Editing a nanobody against Apilactobacillus acylphosphatase

Target acylphosphatase sequence: MKQTVKFIIKGKVQGVGFRWSTKNWADKINVKGYVQNLSDGSVKIVANIKDVNSFINGIKSLNNPFINIINIDYTLLNYKEYKTFSIKI

Starting nanobody (VHH) sequence: QVQLVESGGGLVQAGGSLRLSCTASGRTISGFRVAWFRQAPGKERDRVSAISSSGGTTWYHDSVKGRFTISRDNAKNTVYLQMNSLKPEDTAVYYCAALKLLSDIADPYELYWGQGTQVTVSS

Folding the sequences together gives this model.
Amino acid sequence: MKQTVKFIIKGKVQGVGFRWSTKNWADKINVKGYVQNLSDGSVKIVANIKDVNSFINGIKSLNNPFINIINIDYTLLNYKEYKTFSIKI
Amino acid sequence: QVQLVESGGGLVQAGGSLRLSCTASGRTISGFRVAWFRQAPGKERDRVSAISSSGGTTWYHDSVKGRFTISRDNAKNTVYLQMNSLKPEDTAVYYCAALKLLSDIADPYELYWGQGTQVTVSS
Repeated sequence: MKQTVKFIIKGKVQGVGFRWSTKNWADKINVKGYVQNLSDGSVKIVANIKDVNSFINGIKSLNNPFINIINIDYTLLNYKEYKTFSIKI
Repeated sequence: QVQLVESGGGLVQAGGSLRLSCTASGRTISGFRVAWFRQAPGKERDRVSAISSSGGTTWYHDSVKGRFTISRDNAKNTVYLQMNSLKPEDTAVYYCAALKLLSDIADPYELYWGQGTQVTVSS
């Protein structure tokens, strides 16, 4: 069963193509949701996920060496179905 | 469209110094974030240092902090890595990479790699 999951990603994750890399990857694996830069320098991802650990491993494996993830926290949200994966301002 | 060439590597005794250069051709390096990486035999490629497009922000891996200095000279289309107090564990192939964001809104980017330059630090 898909859940709506919020991820907070900390590290060198803004200004390095992280949102673009995430969207391209999410589209390829048909994950819906969004990715958004936060004012504290972290990145938020909200996505409809069946397997949280698989999604985390995929994010850590993005092929962009300027991305440096130090920490990923996640929490469950009330279910909301997304139709696309978007970059949100 | 951007070609990066590293130079300045070589053999040096422990405690010595080297200055690496990463020179771009085809287009100006201005507007690019630049980072140095290194890869020792049998190890993954590690980030060593990075510099913002303006040069106002730098980053250093803890293992090189205080010994290495990254700088840029946009007029010469070059980024430097000054390496002081070298240790045998600094032995690696050093690569530069350059990333330019094409838009602030969606973060599309270009990414280019150099071919690498060998640094060998003998004890």

The site on the target comprised a loop at G15 to G17, the helical residues R19, W20 and S21, a second loop carrying N64, P65 and F66, and a nonpolar patch around I87. The nanobody met it mainly through CDR3, with help from CDR1 and the framework. Residues are numbered sequentially along each chain, not by an antibody scheme. All structures and binding outcomes here were predicted by computation, not measured. Each design was compared with its parent, the best design up to that point.

The I105->V edit in CDR3 seemed to do nothing to predicted binding. Isoleucine had no stable contact with the target, and the shorter valine only grazed target I89, so there was apparently little to gain or lose. The starting design remained the parent.

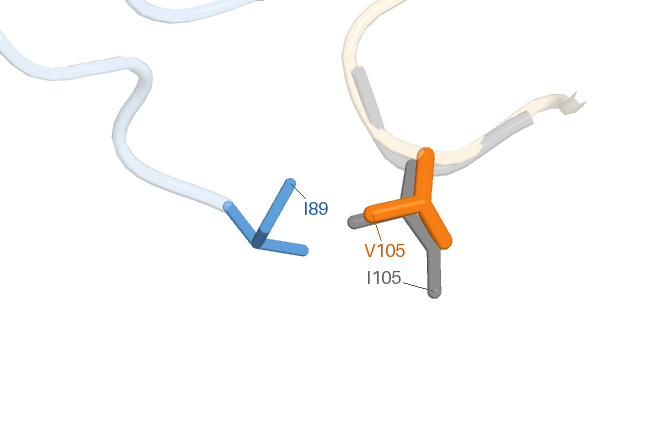
The I105->V edit near target I89, with the old side chain in gray, the new one in orange and target residues in blue. Here and below, any dashes link polar atoms that lie close in one sampled model; only those that persist from model to model count as bonds in the text.

In silico, L99->F in CDR3 left affinity about the same. Leucine and phenylalanine both lay against target V16 and F66, which suggested that either nonpolar side chain could cover this patch. The parent kept its leucine.

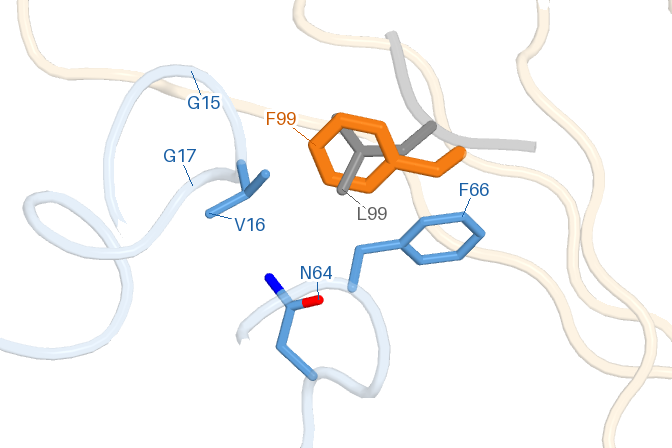
The L99->F edit, with target residues including V16 and F66.

Predicted affinity for the design combining R33->E and A98->I stayed level. In CDR1, R33 had hydrogen-bonded to the backbone of target G15 while sitting near the like charge of target K12. Glutamate made a salt bridge with K12 but gave up the hydrogen bond, perhaps an even trade. Binder residue 98 only brushed target F66 in either form, while framework F37 gained contact with that ring. Neither edit was kept.

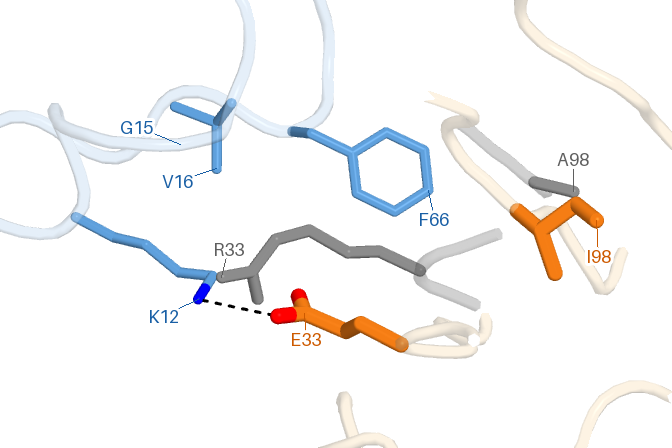
The R33->E and A98->I edits, with target K12, G15, V16 and F66.

The A97->P edit appeared to help predicted binding. At the base of CDR3, alanine had touched only target F66, whereas proline reached both P65 and F66. Its ring probably fitted this nonpolar loop more fully, and may also have steadied the binder's backbone. This design became the parent.

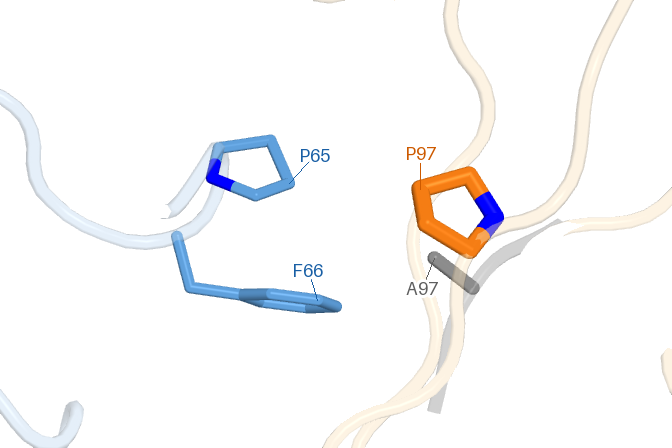
The A97->P edit beside target P65 and F66.

In silico, V34->P in CDR1 lowered affinity sharply. Valine had scarcely touched target F66, yet the variant could not be placed reliably on the target, so that contact did not explain the result. Proline lacks a backbone NH and may have distorted the segment holding binder residues 33 and 35. The edit was dropped.

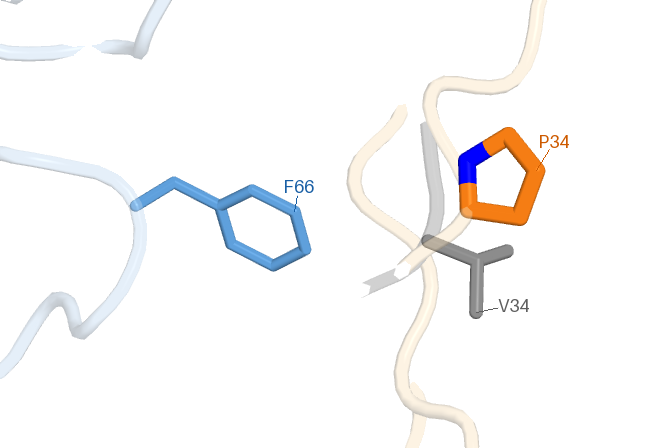
The V34->P edit near target F66.

Predicted affinity for the design with R33->Q and A106->G went up. Glutamine kept the contact that arginine made with target F66 in the parent, hydrogen-bonded to the target G15 backbone, and removed the positive charge near target K12. In CDR3, glycine gave up alanine's contact with target I87 but formed a hydrogen bond between its own backbone and that of target W20. Either edit could have produced the gain, and both passed into the new parent.

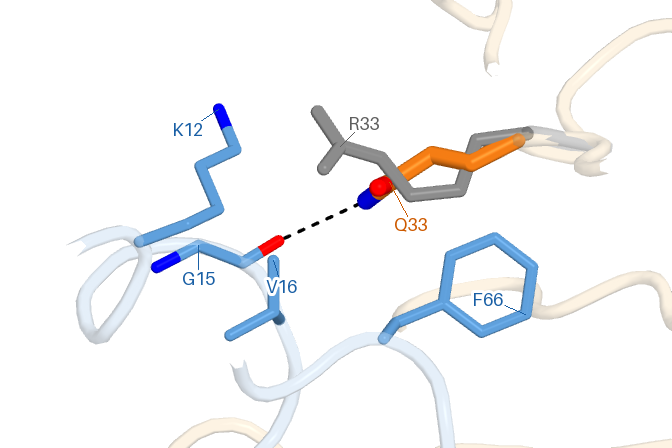
The R33->Q edit, with target K12, G15, V16 and F66.

Together, V34->A, G106->A and P108->G seemed to hurt predicted binding. Binder residue 34 remained marginal to the interface. A106 exchanged the backbone bond to target W20 for contact with I87, and G108 barely reached W20, where proline had rested. Binder I105 gained contact with W20 and D107 engaged target R19 more closely, while D104 lost its bond to R19. A poorer fit around W20 was a plausible cause, though no edit was isolated. The parent stood.

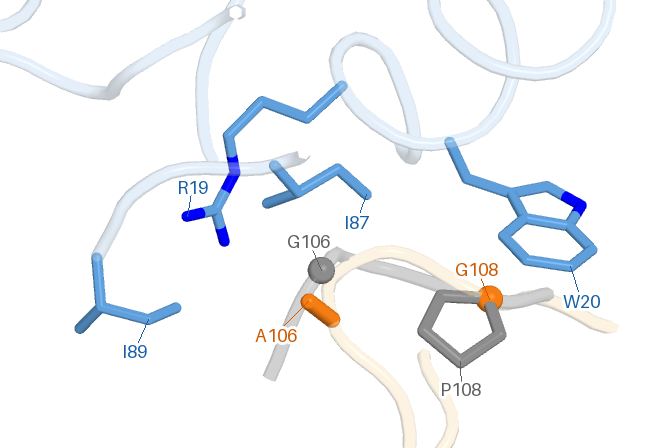
The G106->A and P108->G edits, with target R19, W20, I87 and I89.

In silico, I105->F, G106->R and D107->W together reduced affinity greatly. F105 found no lasting contact, and R106 still made a backbone hydrogen bond to target W20. W107 lay against target W20 and I87, but aspartate's salt bridge to target R19 was gone, as was the bond from binder D104. Removing an acid and adding a base near R19 probably cost more than the new packing returned. All three edits were discarded.

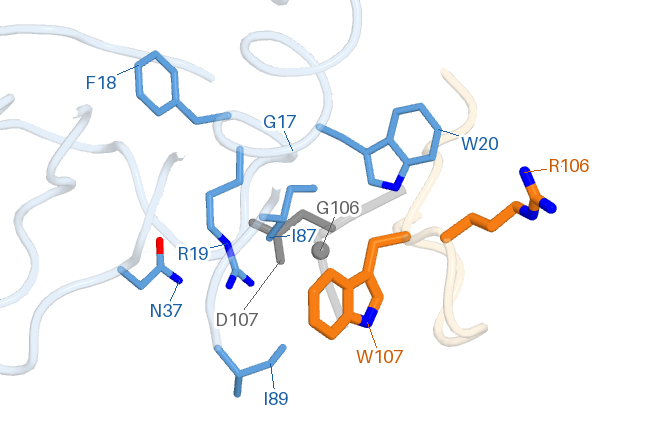
The D107->W and G106->R edits, with target residues including R19, W20 and I87.

Predicted affinity for the design with P97->F and L111->F fell steeply. Both original CDR3 residues had fitted against target P65 and F66, and with two phenylalanines no dependable binding arrangement emerged. The larger rings may have overfilled this shared space. The parent was unchanged.

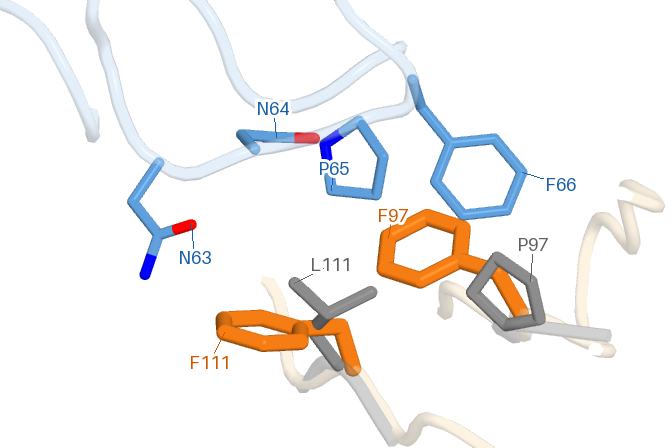
The P97->F and L111->F variant laid onto the parent's pose, with target N63, N64, P65 and F66.

The combination of S103->P, D104->G and I105->V seemed to improve predicted binding. Binder residue 103 had no steady contact before or after, and G104 lost the backbone hydrogen bond to target R19. Binder D107 also left target G17, but V105 now settled against target I87. The contacts alone did not clearly explain the gain. Since I105->V had been neutral in the starting design, proline and glycine may have reshaped the loop to seat the valine. This design became the parent.

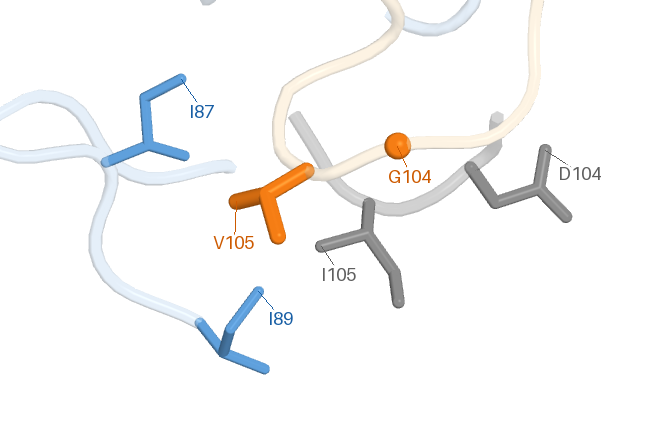
The I105->V and D104->G edits, with target I87 and I89.

In silico, V105->F with D107->E weakened binding severely. Phenylalanine extended valine's contact with target I87 to K88 and I89. Glutamate kept the negative charge but lost the salt bridge to target R19, bonding instead to the backbone of target G15. This suggested that side-chain length mattered at position 107, although F105 may have shared the blame. Neither edit was retained.

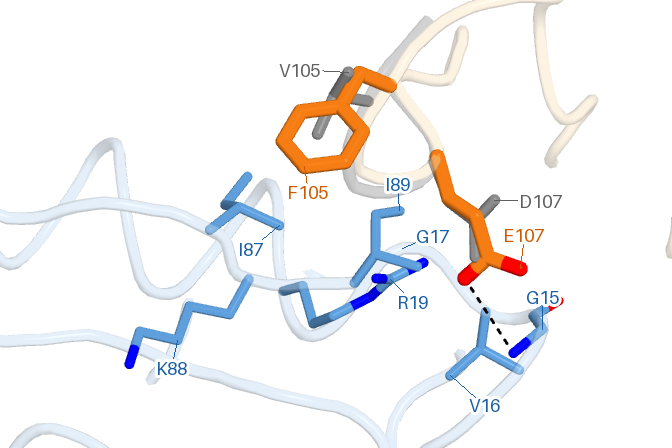
The D107->E and V105->F edits, with target residues including G15, R19, I87, K88 and I89.

Predicted affinity for the L111->P design dropped far below that of the parent. Leucine had covered target P65 and F66, and the variant had no convincing bound pose. Proline probably both shortened the nonpolar reach and constrained the end of CDR3 unfavorably. Leucine stayed.

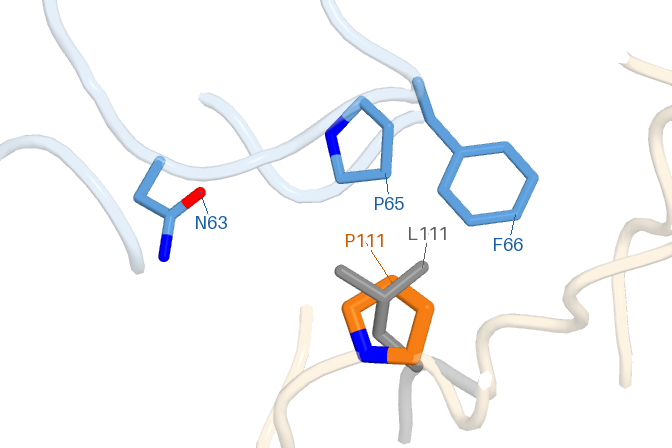
The L111->P edit, with target N63, P65 and F66.

The V105->L edit seemed to make no real difference to predicted binding. Leucine kept the contact with target I87 and added one with I89, so covering more of this patch apparently brought little benefit. The parent kept valine.

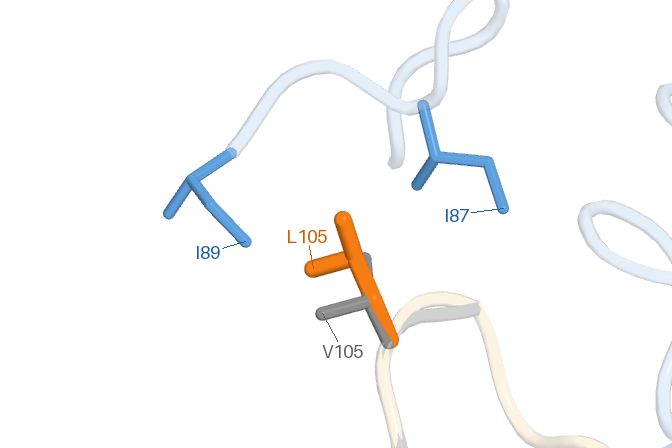
The V105->L edit beside target I87 and I89.

In silico, Q33->Y with Y109->S caused a large loss of affinity, and the complex could not be modelled with confidence. Binder Y109 had lain against target G17, W20 and N64 while hydrogen-bonding to S21 and N64. Serine is too short to span those positions, making it a likely cause, but the loss of Q33's contacts with target G15 and F66 could also have mattered. Both edits were set aside.

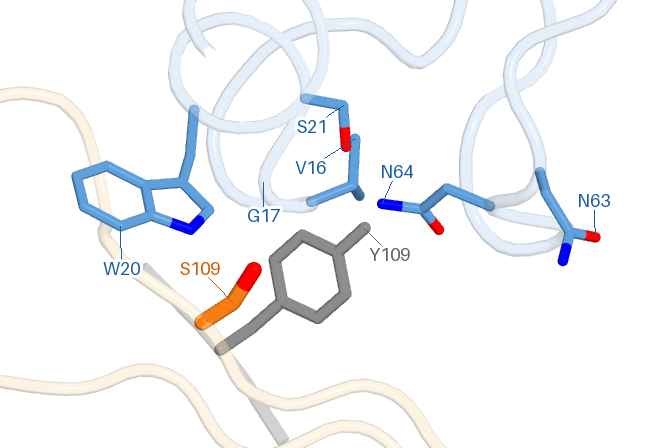
The Y109->S edit, with target residues including G17, W20, S21 and N64.

Predicted affinity for the design with A35->W and P108->E went down sharply. In CDR1, tryptophan kept alanine's contact with target F66 and reached K12, while E108 still touched target W20. Elsewhere, binder P97 lost target P65, V105 slid from target I87 to I89, and G106 lost its backbone bond, although D107 gained contacts. Added bulk, the loss of proline, or both may have shifted CDR3. The parent was retained.

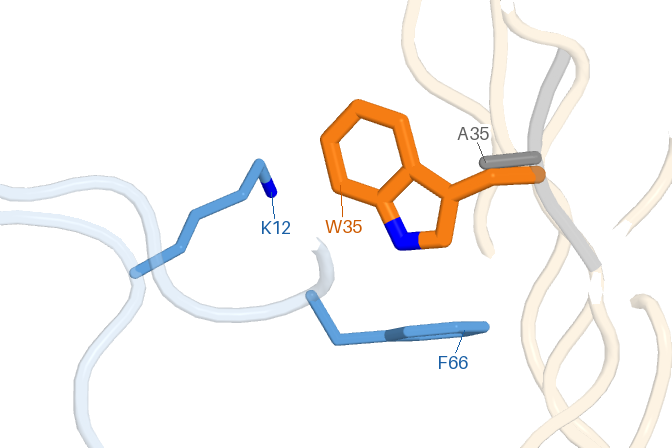
The A35->W edit, with target K12 and F66.

The P108->G edit alone appeared to hurt predicted binding badly. Proline had rested on target W20, which glycine hardly touched, and binder V105 lost target I87. New contacts from binder D107 to target G17, R19 and W20 did not compensate. Proline probably supplied both a surface for the tryptophan and stiffness for the loop. The edit was rejected.

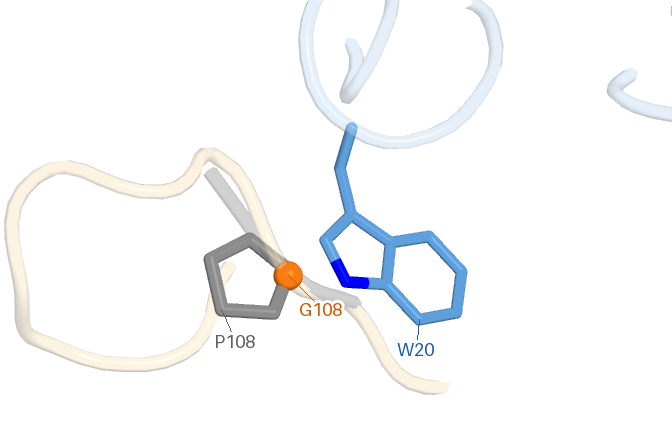
The P108->G edit beside target W20.

The best design therefore carried R33->Q, A97->P, S103->P, D104->G, I105->V and A106->G. It was predicted to bind far better than the starting nanobody, with a confidently modelled interface.

Final sequence: QVQLVESGGGLVQAGGSLRLSCTASGRTISGFQVAWFRQAPGKERDRVSAISSSGGTTWYHDSVKGRFTISRDNAKNTVYLQMNSLKPEDTAVYYCPALKLLPGVGDPYELYWGQGTQVTVSS

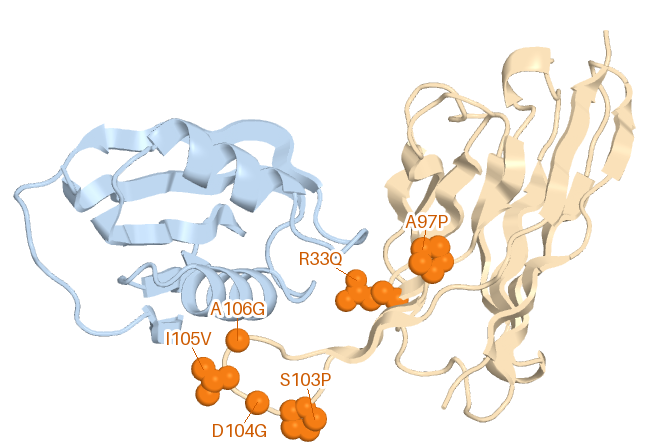
The final complex, with the target in pale blue, the binder in pale orange and the side chains that differ from the start as orange spheres.

The predictions favored a close nonpolar fit around target P65 and F66, formed by binder A35, F37, P97, L99, L111 and W113. Proline at 97 was the only edit to help on its own, and position 99 accepted leucine or phenylalanine. Against the target helix, they favored G106 for a backbone bond to W20, the short acid D107 for R19, the rigid P108 against W20, and Y109 bridging to S21 and N64. A neutral, hydrogen-bonding Q33 suited the region of target G15, which binder L101 also covered, and valine or leucine at 105 suited target I87. The preferences at 33, 106, 107 and 109 rested on combined edits and were less certain.

The predictions argued most directly against proline at binder positions 34 or 111 and glycine at 108. Combined edits also cautioned against larger aromatic residues at 35, 97 and 111, against shortening Y109, and against replacing D107, even with glutamate.